The target is an antibiotic biosynthesis monooxygenase, or possibly one domain of it.

Target sequence: MFDYLAYNELRGMVVVRIWEGRVPKEKADEYGKFLIERAVPDYKSVPGNLGVYILKREEGNAVKFMIITLWQDIDSIKVFAGEDYEKTKYYPEDEDFLLEFPEKVRHYELLYRE

The site centers on a helical stretch carrying P92 and the acidic E95 and D96. Neighboring loops add the aromatic Y90, Y91 and F101, along with K87 and E103.

The binder is an antibody Fv, numbered sequentially along each chain. Its starting VH and VL sequences: VH: EVQLQQSGPELVRPGASMKISCKASGYSSTNFFINWVKQSHGKNLEWIGLIFLGDGESSYNQKFKGKATLTVDKSSSTAYMELLSLTSEDSAVYYCARRNLKSDGGMLFAYWGQGTTLTVSS VL: QAVVTQESALTTSPGETVTLTCRSSTGAVTTSNNVNWVQEKPDHLFTGLIGGNNKRNPGVPARFSGSLIGDKAALTITGAQTEDEAIYFCALYYKGLKVFGGGTKLTVL

This is the structural model for those sequences.
């Protein structure tokens, strides 16, 4: 049996933060570029950010983006997102791209990575 | 039903500053942007900037940098615009506006506050 | 800075179809300009009609439609009504900047 508690106590808890958003299909390429140029540097500038993945898929007349960020701990996330870290952070430019504005960002414990 | 309620009309002297409020009601969320617009001479509209009600992240029309400062109080769902170093050219009606939160993107000026008349007189 | 140009005034009659236009000084209006149309009625009553070039705001009558025609954005009122007498503004997006047109005063006689 995997000793989950001992593993976490020795390494600390890596936290995965996942945001999803949808844009019109015709704006998807522009939005992807915007995320890479504007959002990625902000994530990487925070001590304790361990990685950034930006994913997309077509969903009908929209494209759904997913931003997966890995963090050393919650305190590191708060440097990026503020004390109310479960609330979504949006850029001014998002007003011109996003079809909706999700209120919360989901956070997960990382149990395994290879 | 979401409404934007602005503070009342103001008469101020040149050189003063003043702050206009825009309270969002009918929401349980602060997860949207407030746009600010100036209407001069009852006619011309100029976009001033926008601010995210949830955290105060903002962007300005370059023309209004140094003139306008946008802030928020998310606990009261209120956005503020402060106008500095007022002159007669700042006399106008000022509006807050927001997007439709349930439709496709791009509907940036769906709902408007009632307007705040600012008169700067010597 | 870009200049957005609209007809200053148009006159129509109840039941007629009227089209208002919105032109950009920087070139053809495209879907990237995220065209918005707003209506101003007396005593500073502003209502958003169209956003995202052609998407009608909920509650806006079906007689209002947005489109791109040639190099311009257009607002078409099919079967105008006397209550449609108002000033109509378009707004165009330019990389983080929104620019309003000068407004078209529509008279319905």
């Amino acid at each position: 049996m995997f000793d989950y508690l001992a593993y976490n106590e020795l390494r600390g808890m890596v936290v995965v933060r996942i945001w999803e958003g949808r844009v019109p299909k015709e704006k998807a390429d522009e939005y992807g570029k915007f995320l890479i140029e504007r959002a990625v540097p902000d994530y990487k500038s925070v001590p304790g950010n361990l990685g950034v993945y930006i994913l997309k898929r077509e969903e009908g007349n929209a494209v759904k983006f997913m931003i997966i960020t890995l963090w050393q701990d919650i305190d590191s996330i708060k440097v990026f997102a503020g004390e109310d870290y479960e609330k979504t952070k949006y850029y001014p430019e998002d007003e011109d791209f996003l079809l909706e504005f999700p209120e919360k960002v989901r956070h997960y414990e990382l149990l395994y990575r290879e | 039903e979401v409404q934007l309620q602005q503070s009342g009309p103001e008469l101020v002297r040149p050189g003063a500053s003043m702050k206009i409020s825009c309270k969002a009601s009918g929401y349980s969320s602060t997860n949207f942007f407030i746009n600010w617009v100036k209407q001069s001479h009852g006619k011309n509209l100029e976009w001033i900037g926008l601010i995210f009600l949830g955290d105060g992240e903002s962007s300005y029309n370059q023309k209004f940098k140094g003139k306008a400062t946008l802030t928020v109080d998310k606990s009261s769902s209120t956005a503020y615009m402060e106008l500095l170093s007022l002159t007669s050219e700042d006399s106008a009606v000022y509006y807050c506006a927001r997007r439709n939160l349930k439709s496709d993107g791009g509907m940036l000026f769906a709902y408007w506050g009632q307007g705040t008349t600012l008169t700067v007189s010597s | 800075q870009a200049v957005v140009t609209q007809e200053s005034a148009l006159t129509t009659s109840p039941g007629e179809t009227v089209t208002l236009t919105c032109r950009s000084s920087t070139g053809a209006v495209t879907t990237s300009n995220n065209v918005n149309w707003v209506q101003e009625k007396p005593d500073h009553l502003f209502t958003g009609l169209i956003g995202g070039n052609n998407k009608r705001n909920p509650g806006v009558p079906a007689r209002f439609s947005g489109s791109l025609i040639g190099d311009k954005a257009a607002l078409t009122i099919t079967g105008a009504q006397t209550e449609d007498e108002a000033i109509y503004f378009c707004a165009l997006y330019y990389k983080g900047l929104k620019v309003f047109g000068g407004g078209t005063k529509l008279t319905v006689l």

Each candidate is compared with the parent, the best design so far. All structures and binding outcomes here are computed, not measured.

## VH 30 and VL 31

What happens with T to Y at both VH position 30 and VL position 31? Predicted binding is essentially unchanged, and the parent stays. VH T30 only grazes the target's K87, and its replacement finds no stable partner. VL 31 brushes the target's E26 and K27 with either side chain. Both positions seem too peripheral for the rings to matter.

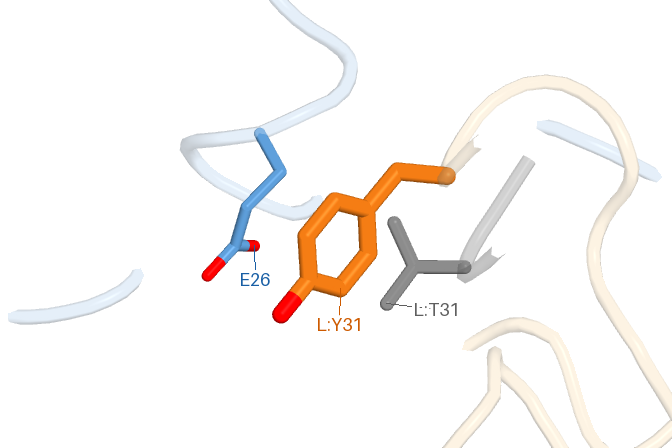
T to Y at VL 31 near E26, with the old side chain gray, the new one orange and the target blue. The close-ups each come from a single predicted structure, whose polar contacts are dashed; the text goes by what most predictions agree on, which may be fewer bonds.

## VH 29

How does S to F at VH position 29 fare? The predicted effect is negative. This CDR-H1 serine hydrogen-bonds to the target's E103, which phenylalanine's side chain cannot do. The candidate has no reliably modelled pose, so whether the lost bond or the added bulk is responsible stays open.

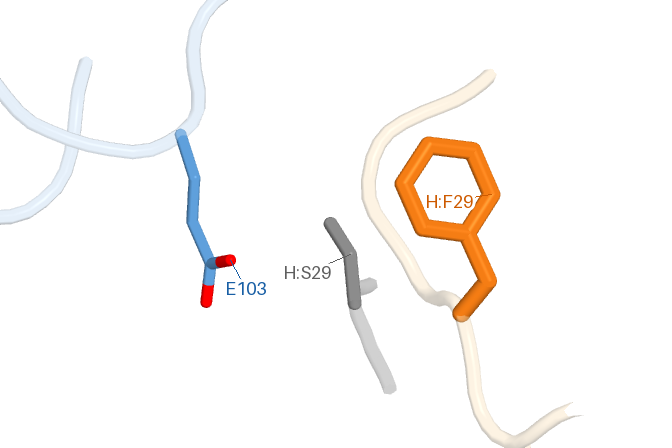
S to F at VH 29, with the target's E103.

## VH 59 and 99

What about S to A at VH position 59 with R to M at VH position 99? The pair is predicted to improve binding and becomes the parent. A59 rests on the target's P92, as serine did. In CDR-H3, M99 packs against the target's E95 and F101, giving up arginine's salt bridge to E95 and its hydrogen bonds to the L98 and L99 backbone.

Meanwhile, VL K98 pairs with E95 and VH L101 reaches the target's F101. These may compensate, but neither substitution can take the credit alone.

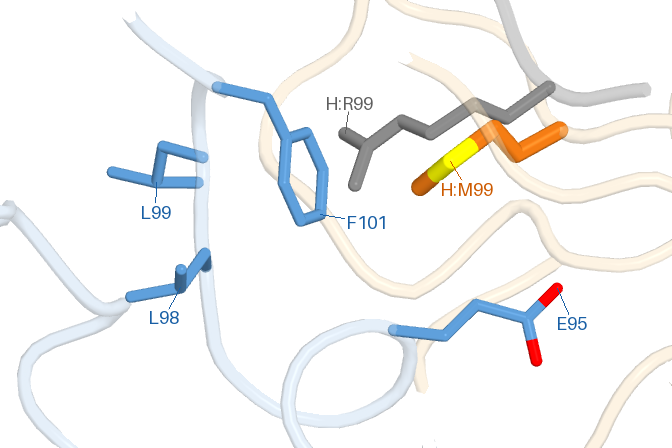
R to M at VH 99, with the target's E95, L98, L99 and F101.

## VH 33

Is there room for F to Y at VH position 33? The predicted effect is strongly negative. In the parent, this CDR-H1 ring lies against the target's P92, E95 and F101. The candidate yields no dependable pose. Since only a hydroxyl is added, a reasonable inference is that this spot accommodates it poorly.

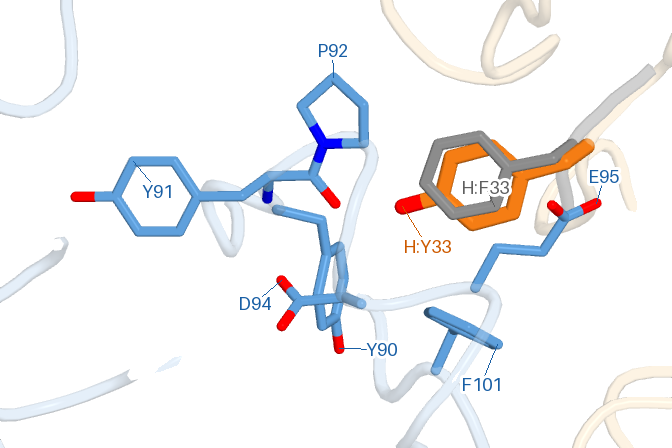
F to Y at VH 33, laid onto the parent's pose near the target's P92, E95 and F101.

## VH 103

What does S to D at VH position 103 do? It is predicted to impair binding severely. This CDR-H3 serine has no lasting contact with the target, and the candidate cannot be placed with confidence, so contacts offer no explanation. Extra negative charge near an acidic surface is one possible cause.

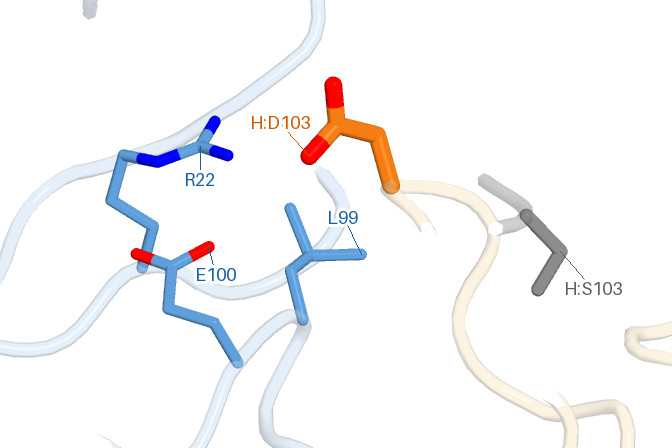
S to D at VH 103, laid onto the parent's pose with the target's R22, L99 and E100.

## VH 33 and VL 96

What if F to Y at VH position 33 comes with G to I at VL position 96? Again the predicted effect is strongly negative, and the pose is uncertain. VL G96, in CDR-L3, has no regular target partner in the parent. The tyrosine alone already brings a large predicted loss, so this says little about isoleucine.

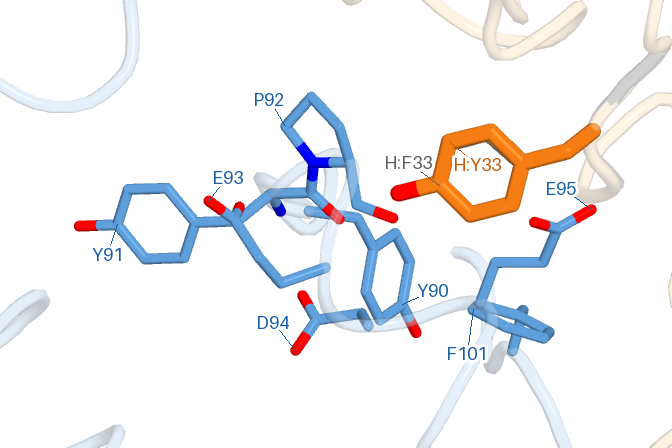
F to Y at VH 33, laid onto the parent's pose beside target residues Y90 to E95 and F101.

## VH 54

How about G to S at VH position 54? The predicted effect is positive, and the substitution is carried forward. In CDR-H2, glycine hydrogen-bonds to the target's K87 through its backbone. Serine also bonds to K87 and brings a small hydroxyl, a natural partner for lysine. VH F33 gains contact with the target's Y91 too, so a subtle shift in fit may contribute.

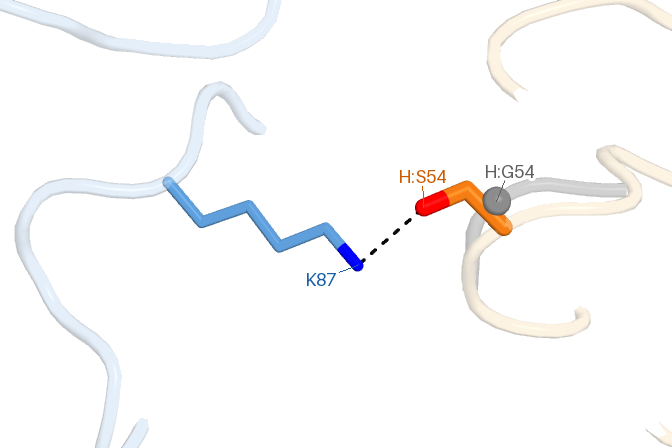
G to S at VH 54, with the target's K87.

## VH 31 and VL 55

What follows from N to Y at VH position 31 plus K to F at VL position 55? Together they are predicted to impair binding. VH N31 hydrogen-bonds to the backbone of the target's F101 and P102. Tyrosine instead bonds to the T88 backbone and lies against K87, T88, Y90 and E103, while VH S54 loses its bond to K87.

In CDR-L2, phenylalanine forfeits lysine's salt bridge to the target's E26 and gains no stable contact. The new packing apparently cannot repay these polar losses, though the blame cannot be divided.

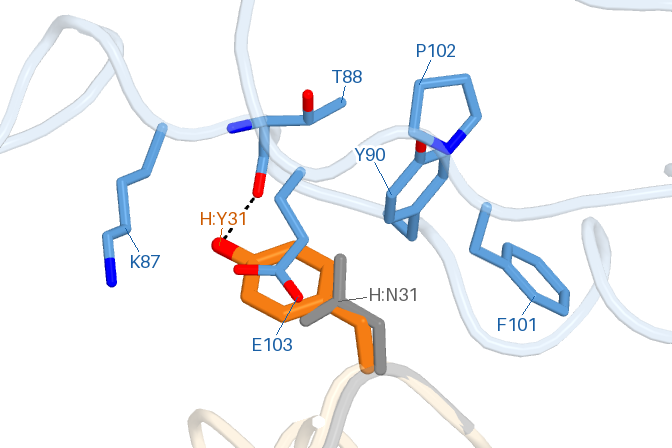
N to Y at VH 31, with the target's K87, T88, Y90 and F101 to E103.

## VH 57 and 99

How does E to Q at VH position 57 combine with M to R at VH position 99? The predicted effect is negative. R99 recovers its salt bridge to the target's E95 and its bonds to the L98 and L99 backbone. However, Q57 leaves the target's P92, where glutamate packed, and merely skims K89 and Y90. VH F33 and L101 also lose some packing. Lost contact with P92 may matter, but the substitutions are not tested separately.

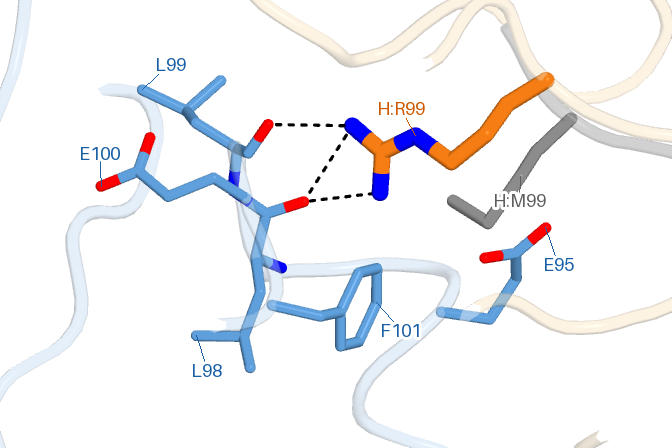
M to R at VH 99, with the target's E95 and L98 to F101.

## VH 99 and VL 93

And M to R at VH position 99 with Y to R at VL position 93? This combination is predicted to improve binding, making it the new parent. VH R99 again pairs with the target's E95, bonds to the L98 backbone and lies against F101.

In CDR-L3, Y93 simply packed against the target's D96. Arginine keeps that contact, reaches F97 and forms salt bridges with E30 and D96. A long, positive side chain suits this acidic patch. Since R99 appears in both this candidate and the previous one, R93 is a plausible contributor, though it is never tested alone.

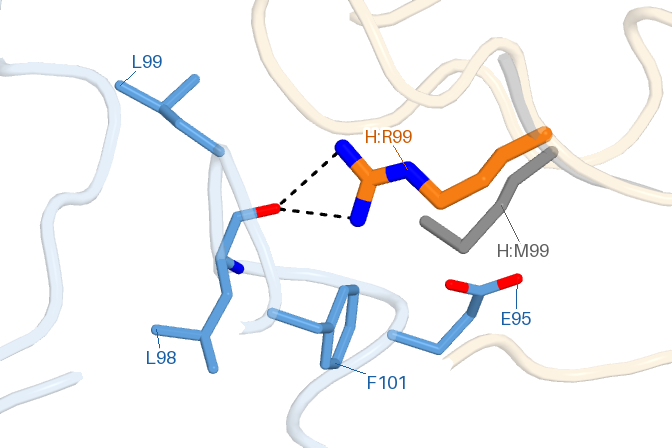
M to R at VH 99, with the target's E95, L98, L99 and F101.

## VH 29 and 33

What comes of S to L at VH position 29 with F to Y at VH position 33? The predicted effect is strongly negative. Position 29 now only grazes the target's E103, whether serine or leucine. Y33 keeps the packing on P92, E95 and F101 and even hydrogen-bonds to the target's Y91 backbone. These contacts do not explain the drop, but it matches the other Y33 candidates.

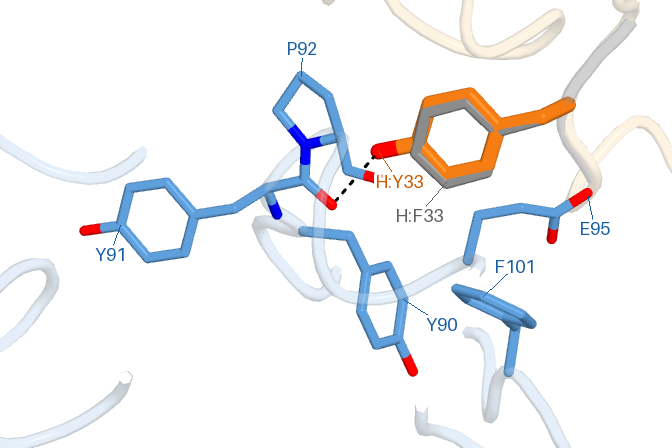
F to Y at VH 33, with the target's Y90 to P92, E95 and F101.

## VH 50 and 108

How do L to E at VH position 50 and L to Y at VH position 108 fare? They are predicted to impair binding sharply. Both leucines pack against the target's E95. E50 retains leucine's contact with P92 but puts a negative charge beside E95. Y108 keeps its E95 contact and adds a hydrogen bond to the target's D96, yet the salt bridges from VH R99 to E95 and VL K98 to D96 disappear. Repulsion is a likely cause, although tyrosine's bulk could also contribute.

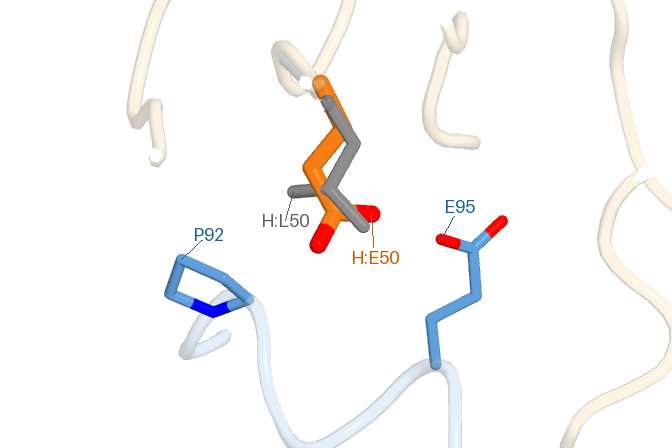
L to E at VH 50, with the target's P92 and E95.

## VH 33, aliphatic

What about F to L at VH position 33? The predicted effect is strongly negative, with no trustworthy pose. Leucine is hydrophobic but lacks the broad, flat face that phenylalanine presents to the target's P92, E95 and F101. Hydrophobicity alone appears insufficient here.

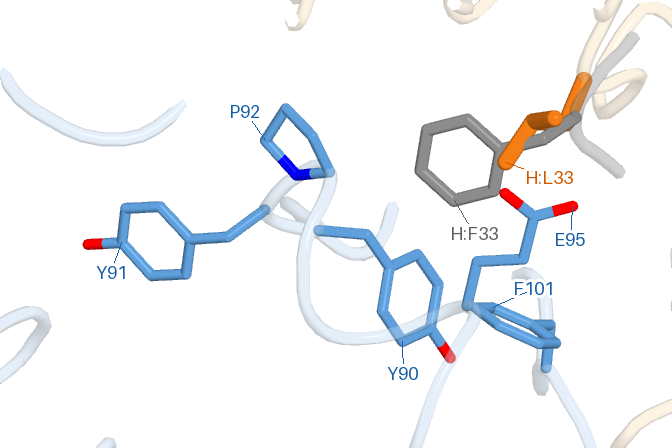
F to L at VH 33, with the target's Y90 to P92, E95 and F101.

## VH 33 and VL 93

What happens with F to W at VH position 33 and R to K at VL position 93? The predicted effect is roughly neutral, so the parent stays. W33 keeps phenylalanine's contacts and extends to the target's Y90 and Y91. K93 retains the salt bridge to E30 and the packing on D96, but loses the D96 salt bridge and the F97 contact. Gains and losses may cancel. Tolerance of tryptophan suggests that size alone is not tyrosine's problem.

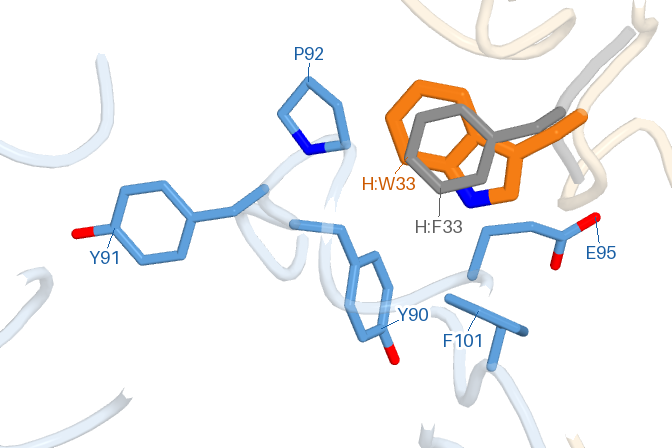
F to W at VH 33, with the target's Y90 to P92, E95 and F101.

## VH 31

What does N to P at VH position 31 do? It is predicted to impair binding. Proline still touches the target's E103 but cannot reproduce asparagine's hydrogen bonds to the F101 and P102 backbone. The Y31 candidate lost these too, which suggests they matter, though proline may also distort the loop.

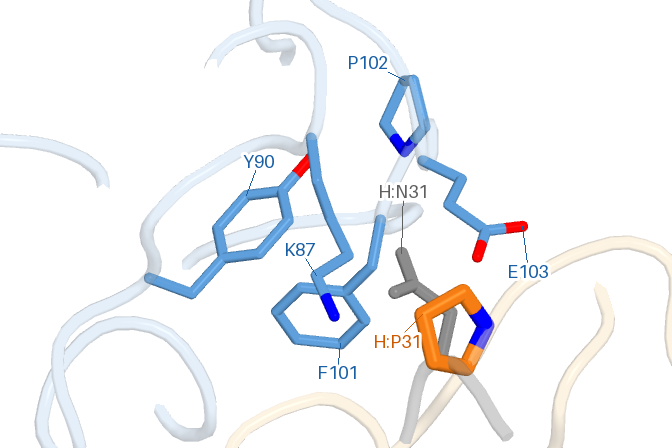
N to P at VH 31, with the target's K87, Y90 and F101 to E103.

## VH 59 and 101

How about A to W at VH position 59 with L to V at VH position 101? The predicted effect is strongly negative. W59 sits on the target's P92 as alanine did, while V101 loses leucine's faint contact with the target's L99. VH E57 leaves P92, and both VH L50's packing and VH R99's salt bridge with E95 vanish. Tryptophan may crowd the interface, but valine's role cannot be excluded.

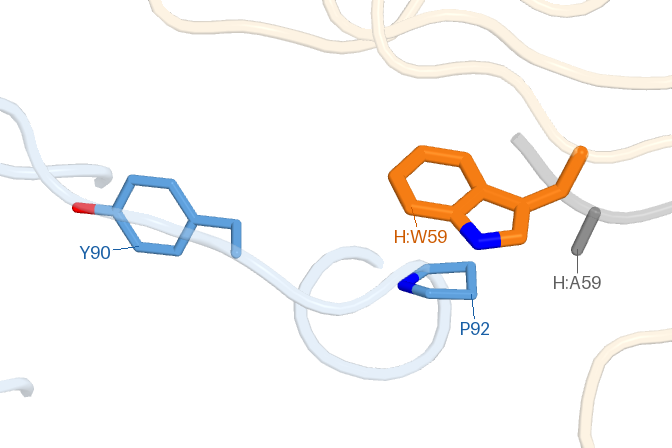
A to W at VH 59, with the target's Y90 and P92.

## What the target wants

The best design carries G to S at VH 54, S to A at VH 59 and Y to R at VL 93, with VH 99 back to its original arginine. It has a confidently modelled interface and is predicted to bind far better than the start.

Final VH and VL sequences: VH: EVQLQQSGPELVRPGASMKISCKASGYSSTNFFINWVKQSHGKNLEWIGLIFLSDGESAYNQKFKGKATLTVDKSSSTAYMELLSLTSEDSAVYYCARRNLKSDGGMLFAYWGQGTTLTVSS VL: QAVVTQESALTTSPGETVTLTCRSSTGAVTTSNNVNWVQEKPDHLFTGLIGGNNKRNPGVPARFSGSLIGDKAALTITGAQTEDEAIYFCALRYKGLKVFGGGTKLTVL

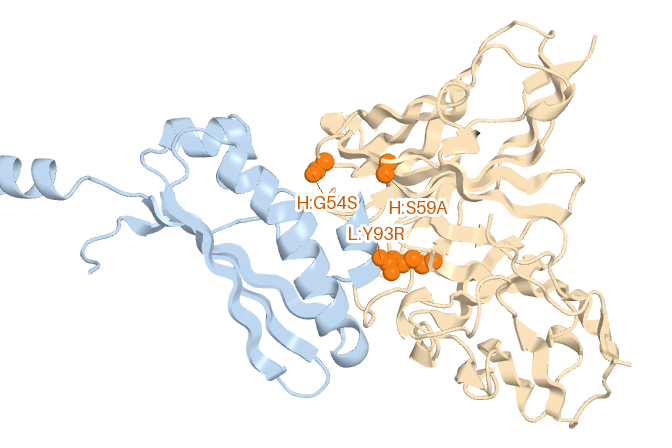
The final complex, with the target pale blue, the binder pale orange and side chains that differ from the start as orange spheres.

The predictions favor a large aromatic at VH 33 against the target's P92, E95 and F101: phenylalanine, or perhaps tryptophan. Around it, the best design has leucines at VH 50 and 108, phenylalanine at VH 52 against Y90, and glutamate at VH 57 and a small residue at VH 59 against P92. Compact polar residues suit the edges, with VH N31 bonding to the target's backbone and VH S54 to K87.

They also favor positive side chains facing the target's acids: VL R93 at E30 and D96, VL K98 at D96, VL K55 at E26, and VH R99 at E95, although methionine can also serve at VH 99.

The predictions argue against tyrosine or leucine at VH 33, phenylalanine at VH 29, proline at VH 31 and aspartate at VH 103. On the weaker evidence of paired substitutions, they also discourage an acid at VH 50 and bulk at VH 59.